# Case study: a two-helix minibinder on a VOC domain-containing protein

The target is a VOC domain-containing protein.

Target sequence: MSDDQSYELLGFDNVLLPVGDLDEAVAFYELAGFPLAFRLDEAGIALLKVGGETPGVLLRQEDELTRRPPLWASPRVWLEVRDARIAARTLAGAGVTPLDAPFPVATGWTVEVADPWGNVIGFTDYSKRPELGRRSA

Starting binder, the first reference: VSAEAIMEAARRFLRFIFRRSGRRRRGRRRVRLRIDLNDPSNVKAFLRFLAKWAARYGDEEGYRAAERLLSQ

Folding the sequences together gives this model.
Amino acid sequence: MSDDQSYELLGFDNVLLPVGDLDEAVAFYELAGFPLAFRLDEAGIALLKVGGETPGVLLRQEDELTRRPPLWASPRVWLEVRDARIAARTLAGAGVTPLDAPFPVATGWTVEVADPWGNVIGFTDYSKRPELGRRSA
Amino acid sequence: VSAEAIMEAARRFLRFIFRRSGRRRRGRRRVRLRIDLNDPSNVKAFLRFLAKWAARYGDEEGYRAAERLLSQ
Repeated sequence: MSDDQSYELLGFDNVLLPVGDLDEAVAFYELAGFPLAFRLDEAGIALLKVGGETPGVLLRQEDELTRRPPLWASPRVWLEVRDARIAARTLAGAGVTPLDAPFPVATGWTVEVADPWGNVIGFTDYSKRPELGRRSA
Repeated sequence: VSAEAIMEAARRFLRFIFRRSGRRRRGRRRVRLRIDLNDPSNVKAFLRFLAKWAARYGDEEGYRAAERLLSQ
């Protein structure tokens, strides 16, 4: 396909997560390791950083969205950490209880949490394949 | 970039999106932007967000204003 008629996916922009209460959501995600970049209450949004940068996670308040457990077949957003098992202990100590114990994957370990509205975030590492993981700054 | 300039940008954004929708927010007259201005990455994130939204809604003046602040 020629450049004139094609598009190219250039990377992720923000991951948009609907939430039922912006105050509760920001508190949850800050405890889950996502620093707040800003929030604008009248627009019902908050932008959270991933890796100290944006685009990151964009929370959008949906007043009619009710609390629910995650569905087994819903999308997962997996983010890389240095050590998923350390992340699991830190999350639990902060009151963000993982959905299950860290589980092995081909590249290392992964642990998942869910916010009160069923959005699932995973923290995955490359401890078994460190050559494939991100380098430290 | 001053806190006053950031707050004015937020007020402009809210006026634009609510005017375009034909809606007016009830009971609220002050903009509540929560941002740690001591962290320059937050300022950059906010201004880039505003520039993208201004462009999306066809707000050329708002886009140029946000880009001007980004260049400081």

Nothing here was measured in a laboratory: the structures are computed, and each effect was called from a structure prediction model's score for the interface.

## Where the helices cover F38 and L40

The first candidate carried L14->Y + F49->V. The complex between the target and this variant was predicted to bind less tightly than the reference. Binder L14, on helix 1, had rested against the target's L40 and E42; as tyrosine it kept only E42. Binder F49, on helix 2, had covered the target's F38 and I45, and the smaller valine reached only F38. The hydrogen bond from binder S41 to the target's K49 also disappeared. Both mutations gave up greasy contact, which probably contributed to the loss, but their shares cannot be separated. The reference stayed as it was.

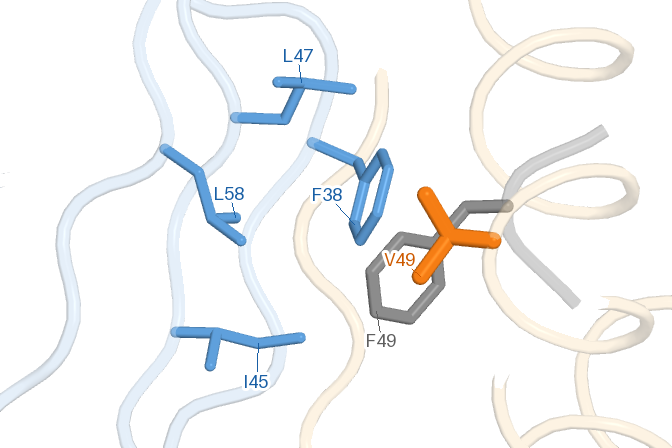
Close-up of F49->V near the target's F38, I45, L47 and L58, with the old side chain in gray, the new one in orange and the target's residues in blue. Only one of the repeated predictions is pictured each time, with dashes for its possible hydrogen bonds; the description keeps to bonds found in a majority of the models.

The next candidate carried F46->Y. There was reason to expect that this mutation makes binding to the target weaker. Binder F46 sits on helix 2, where its ring lay against the target's F38. Tyrosine kept that contact and added one with the target's L40, while binder R32 gained contact with the target's E42. More contacts, then, did not mean a better prediction. Tyrosine differs from phenylalanine only by a hydroxyl, so a likely reason is the cost of placing a polar group among nonpolar side chains. The reference was kept.

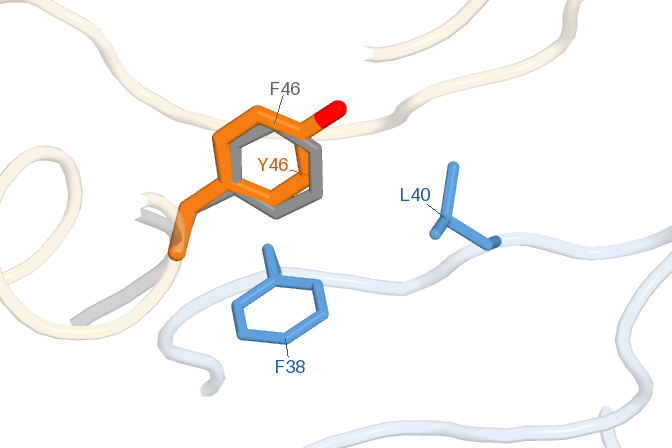
Close-up of F46->Y beside the target's F38 and L40.

## Around K49

The next candidate carried D39->G. Were the binder to take on this mutation, the predicted result would be a loss of binding. Binder D39 lies in the loop just before helix 2, and its negative charge had formed a salt bridge with the target's positively charged K49. Glycine has no side chain, and no lasting contact with the target remained at this position. Loss of the charge pair is the simplest explanation. The reference did not change.

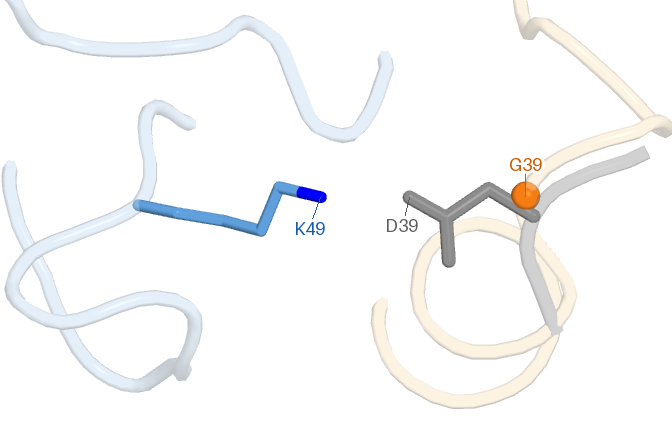
Close-up of D39->G near the target's K49.

The next candidate carried N42->S. With this mutation, the predicted hold of the binder on the target was roughly unchanged. Binder N42, near the start of helix 2, had touched the target's A37 and hydrogen-bonded to K49. Serine, also small and polar, did both and added a hydrogen bond from its side chain to the backbone of A37. Elsewhere, the salt bridge between binder R34 and the target's D41 was lost. The preserved polar contacts may be why so little changed. The reference stayed in place.

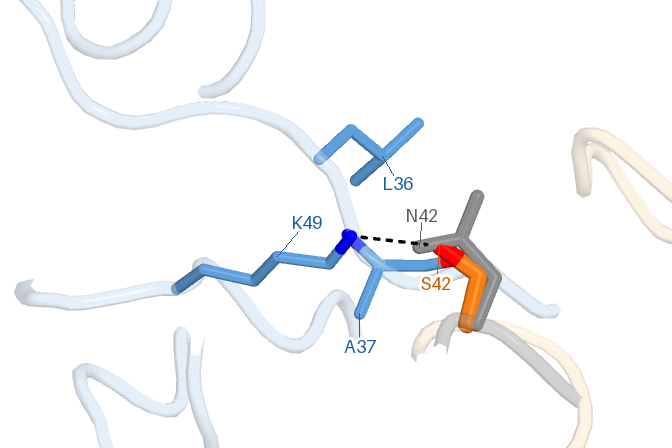
Close-up of N42->S near the target's L36, A37 and K49.

## The arginine-rich loop and the helix faces

The next candidate carried R28->P. Affinity annotation (R28->P): predicted improvement over the reference. Binder R28 sits in the loop between helix 1 and the segment that runs along the target, and as arginine it had no lasting contact there. Proline settled against the target's E42. A single new contact is modest evidence; proline also restricts the backbone, which may have helped to hold the loop in a suitable shape. P28 was carried forward into the new reference.

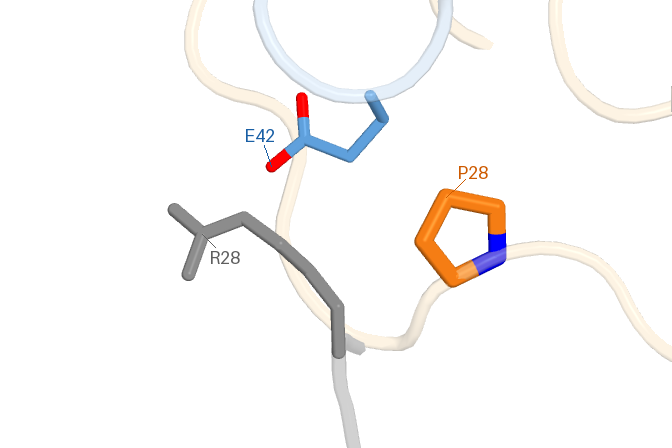
Close-up of R28->P beside the target's E42, with the old binder laid onto the new pose.

The next candidate, built on the P28 reference, carried L14->K + A45->L. The pair left the binder a weaker binder by prediction. In this reference, binder L14 touched the target's L40, E42 and A43; lysine held none of them. On helix 2, binder A45 had touched only the target's T54, whereas leucine reached A37, L47, K49 and T54. Binder F46 also gained contact with L40. The gains on helix 2 evidently did not rescue the pair, and the loss of a nonpolar side chain at position 14 is a plausible cause, though neither mutation was isolated. The reference was retained.

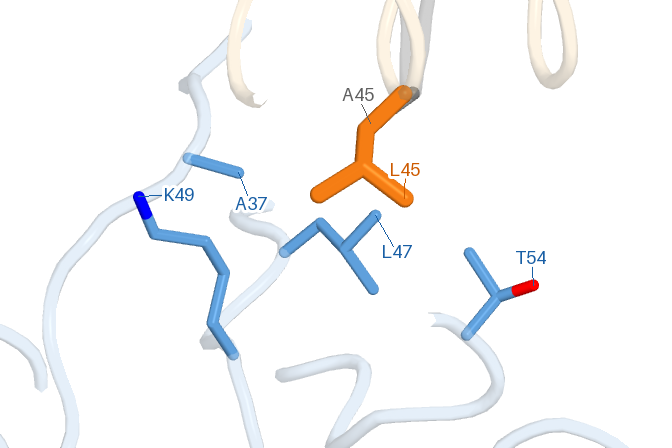
Close-up of A45->L near the target's A37, L47, K49 and T54.

The next candidate carried F46->S. The complex between the target and this variant was predicted to bind far less tightly than the reference. Serine at position 46 still touched the target's F38, so the list of contacts alone does not show the damage. What changed was the side chain itself: a broad aromatic ring became a small polar group, which can cover much less of F38. The reference was unchanged.

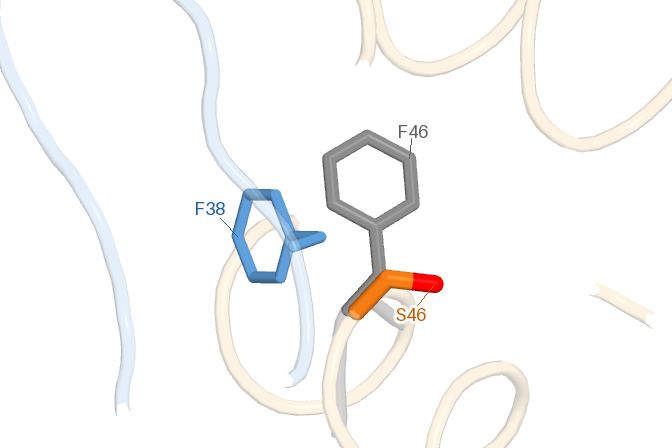
Close-up of F46->S beside the target's F38.

The next candidate carried K52->R. There was reason to expect that this mutation makes predicted binding neither clearly stronger nor clearly weaker. Binder K52, farther along helix 2, formed a salt bridge with the target's D13, and arginine formed the same one. Both side chains are long and positively charged, which fits the near-equal result. The reference stayed as it was.

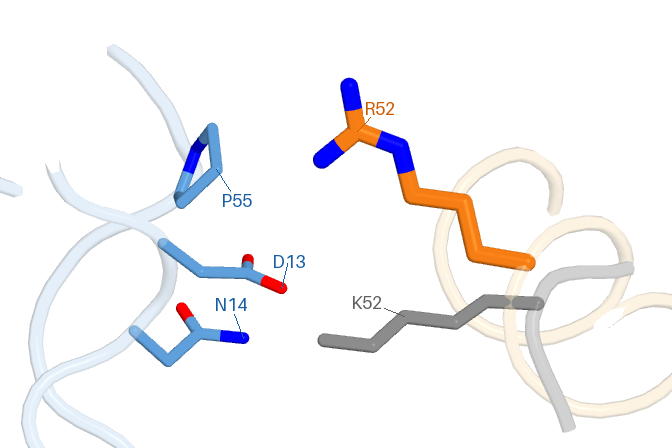
Close-up of K52->R near the target's D13, N14 and P55.

The next candidate carried D39->I + F46->Y. Were the binder to take on both, the predicted result would be a large loss of binding. Isoleucine cannot form the salt bridge that D39 had made with the target's K49, and it kept only a marginal touch. Tyrosine at position 46 still lay against F38, this time without reaching L40. Each position had already given a weaker prediction when changed alone, to glycine at 39 and to tyrosine at 46, so both may have contributed here. The pair does not reveal their shares. The reference was kept.

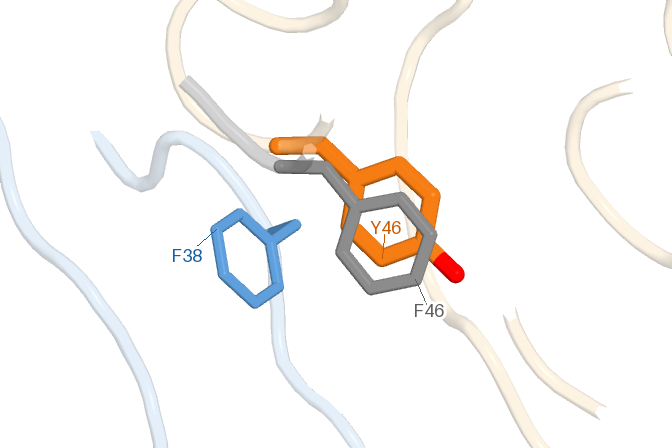
Close-up of F46->Y, from the paired variant, beside the target's F38.

The next candidate carried F46->A. With this mutation, the predicted hold of the binder on the target loosened greatly. Alanine, like serine, still touched the target's F38. Because alanine is nonpolar, polarity cannot account for this loss; the missing bulk of the ring is the more likely reason, and it fits the serine result too. The reference did not change.

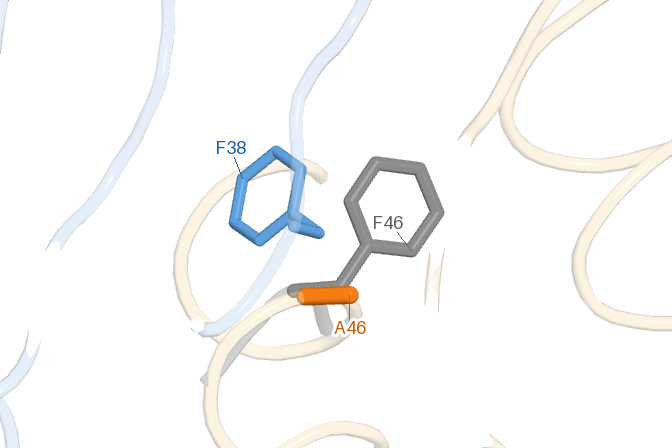
Close-up of F46->A beside the target's F38.

## The loop along R39, D41 and E42

The next candidate carried R34->Y + A45->V. Affinity annotation (R34->Y + A45->V): predicted to show no clear departure from the reference. Binder R34 lies in the loop that runs beside the target's R39, joined to it through a hydrogen bond between the two backbones. Tyrosine kept that bond, removed a positive charge from beside R39 and gained a hydrogen bond to D41. Valine at position 45 touched A37 and F38 as well as T54, but binder S41 lost its hydrogen bond to K49. Gains and losses may have offset each other; the pair cannot show whether either mutation was neutral alone. The reference remained.

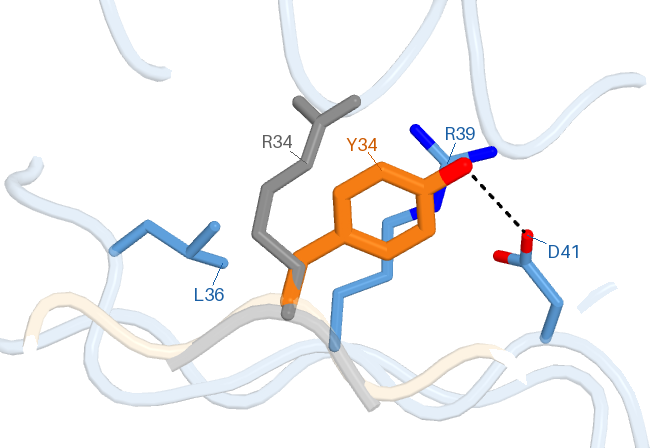
Close-up of R34->Y near the target's L36, R39 and D41.

The next candidate carried R30->L. It left the binder an about equally good binder by prediction. Binder R30, in the same loop, had only a marginal touch with the target's E42, and leucine had the same. With so little contact to lose, a charged and a nonpolar side chain could plausibly give similar results. The reference stayed as it was.

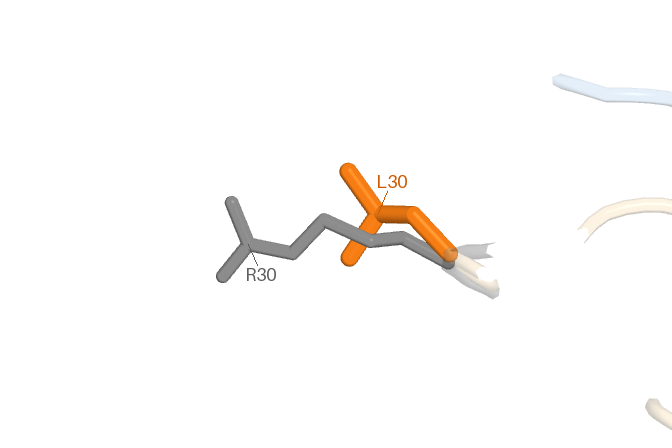
Close-up of R30->L, with no target residue close enough to be drawn.

The next candidate carried L33->Y + I35->V. The complex between the target and this variant was predicted to bind far less tightly than the reference. Binder L33 had covered the target's F38 and L40, and binder I35 had covered F38. Tyrosine at position 33 only grazed R39 and L40, and valine at position 35 only grazed A37 and F38. Binder L14 also lost A43, while A45 gained F38. Reduced nonpolar cover over F38 probably mattered, but the two mutations cannot be told apart. The reference was retained.

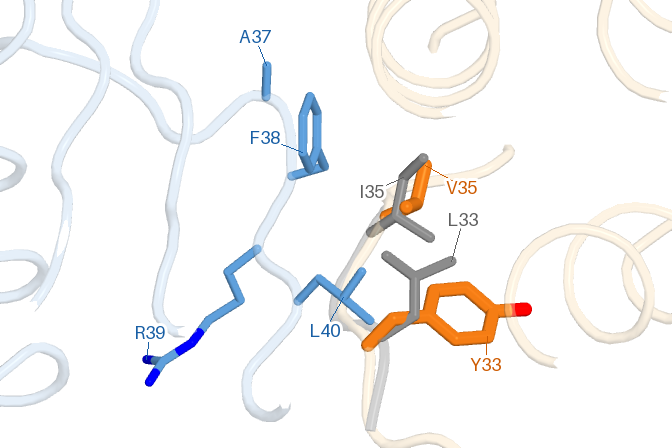
Close-up of L33->Y and I35->V near the target's A37, F38, R39 and L40.

The next candidate carried F13->D. There was reason to expect that this mutation makes binding to the target weaker. Binder F13, on helix 1, had lain against the target's L40; aspartate made no lasting contact. Neighbours shifted as well: L14 lost E42 and A43, and P28 lost E42, while A45 gained F38 and F49 gained L40. A charged group is a poor substitute for an aromatic ring against leucine, which is the likeliest reason. The reference was unchanged.

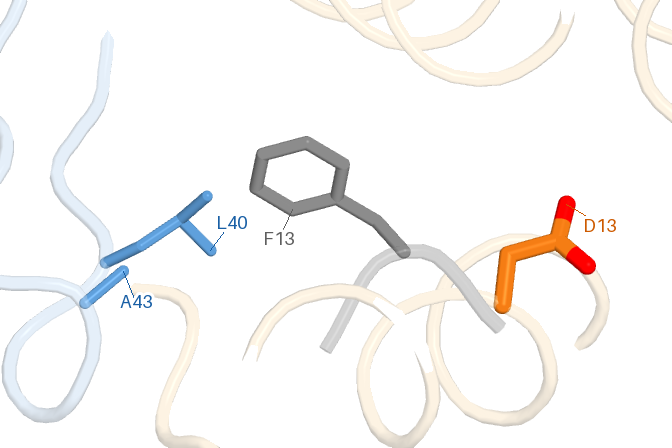
Close-up of F13->D near the target's L40 and A43.

The next candidate carried L14->T + R32->K. Were the binder to take on both, the predicted result would be a loss of binding. Threonine kept contact with the target's E42 but not with L40 or A43. Binder R32, in the loop, lost its side-chain packing against D41 and E42 on becoming lysine, although the backbone hydrogen bonds to those two residues survived. Smaller contact at both positions may explain the decline, with no way to divide it. The reference was kept.

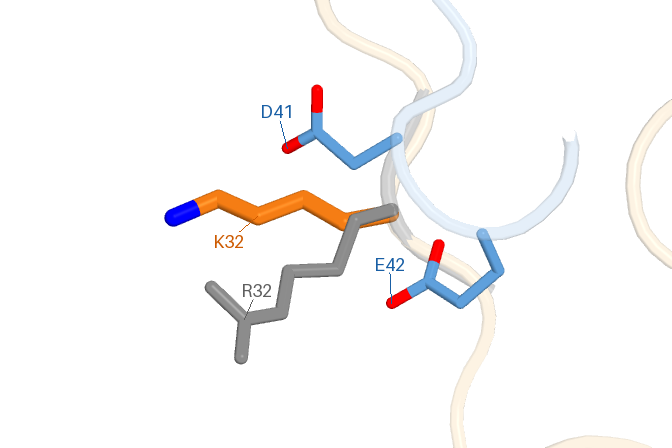
Close-up of R32->K near the target's D41 and E42.

The next candidate carried R19->K + V31->P. With this pair, the predicted hold of the binder on the target tightened. The contacts do not explain why. Binder position 19, on helix 1, had no lasting contact before or after, and position 31, in the loop, grazed the target's L40 and E42 both times. Proline's restricted backbone might have steadied the loop, but that is only an inference, and the credit cannot be assigned to either mutation. K19 and P31 joined P28 in the new reference.

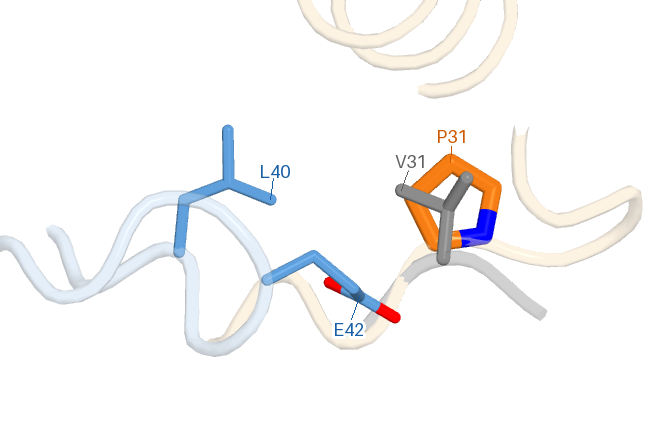
Close-up of V31->P near the target's L40 and E42.

## The outer face of helix 1

The next candidate, built on that reference, carried I17->Y + N38->D. Affinity annotation (I17->Y + N38->D): predicted to show no clear departure from the reference. Binder I17, on helix 1, had no lasting contact, while tyrosine reached the target's A43 and I45. Binder F18 also gained E42 and A43. Against this, L14 and P28 lost E42, R32 lost its packing on D41, and binder R23 came near the like-charged R60 of the target. Position 38, in the loop, made no lasting contact as either residue. The new contacts may simply have replaced old ones. The reference did not change.

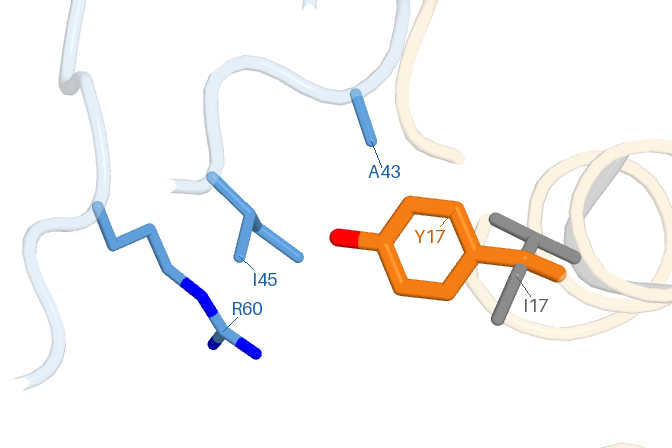
Close-up of I17->Y near the target's A43, I45 and R60.

The next candidate carried L14->F + R34->K. The pair left the binder a far weaker binder by prediction. Phenylalanine kept the target's L40 but lost E42 and A43. Lysine at position 34 preserved the backbone bond to R39 and even gained a salt bridge with D41. Elsewhere, A45 gained F38, and F46 and F49 gained L40, while P28 lost E42 and F49 lost L58. The added contacts did not prevent a large predicted loss, and the pair alone cannot say which mutation was responsible. The reference stayed in place.

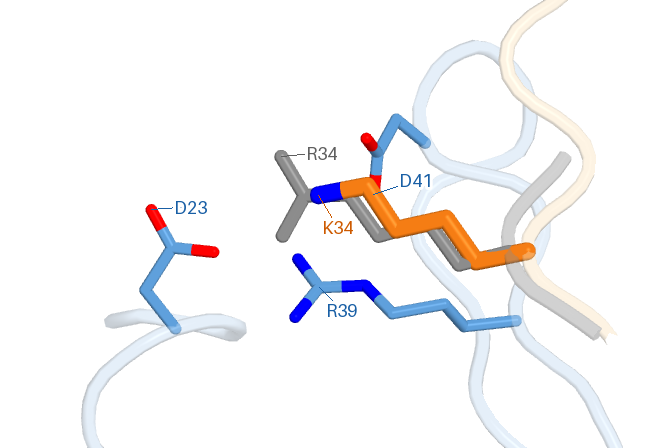
Close-up of R34->K near the target's D23, R39 and D41.

The next candidate carried L14->F alone. The complex between the target and this variant was predicted to bind less tightly than the reference. Phenylalanine kept L40 and E42 but lost A43. F18 gained E42, A45 gained F38 and F46 gained L40; P28 lost E42, and R32 lost both its packing and its salt bridge with D41. The larger ring may have disturbed its neighbours. This mutation was therefore costly by itself, but less so than the pair, which hints that R34->K added to the earlier loss. The reference was kept.

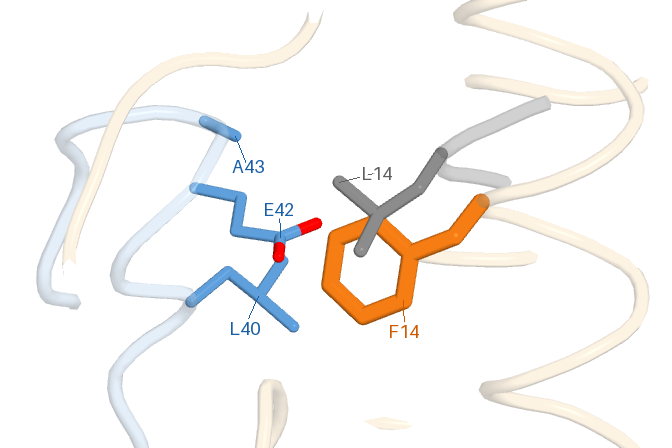
Close-up of L14->F near the target's L40, E42 and A43.

The overall best design was thus the starting binder with R28->P, R19->K and V31->P, predicted to bind better than the start.

Final binder: VSAEAIMEAARRFLRFIFKRSGRRRRGPRRPRLRIDLNDPSNVKAFLRFLAKWAARYGDEEGYRAAERLLSQ

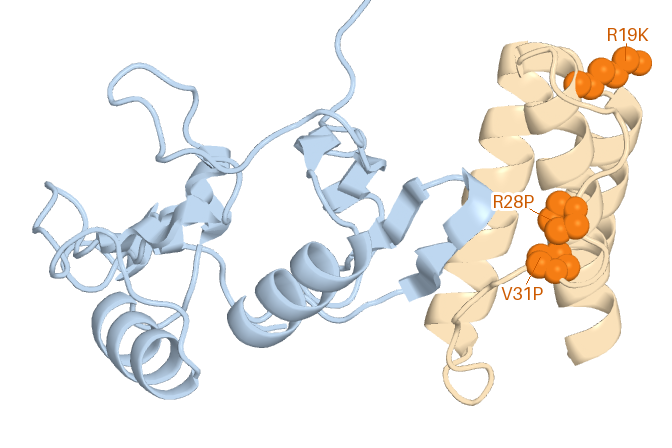
The whole final complex, with the target in pale blue, the binder in pale orange and the side chains that differ from the start shown as orange spheres.

## What this target wants from a binder

The predictions favor a nonpolar centre over the target's F38 and L40. Position 46 has the clearest lesson: keep phenylalanine, since alanine and serine were far worse and tyrosine was worse. Position 14 favors leucine; phenylalanine alone was worse, and the tyrosine, lysine and threonine variants also fell, though each came with a second mutation. Position 13 favors phenylalanine over aspartate. Leucine at 33, isoleucine at 35 and phenylalanine at 49 look worth keeping, but their replacements were tested only in pairs.

Around this centre, charge and polarity matter. Position 39 favors an acidic side chain facing K49, position 52 a long basic one facing D13, and position 42 a small polar one, asparagine or serine. In the loop, proline at 28 was favored; proline at 31 is promising but was never separated from R19->K. Position 30 tolerated leucine, and position 34 may tolerate tyrosine.

What to avoid is a small or polar side chain against F38, a charge against L40, and the loss of the acid facing K49. Extra contacts are no guarantee: several variants gained them and were still predicted to bind less well.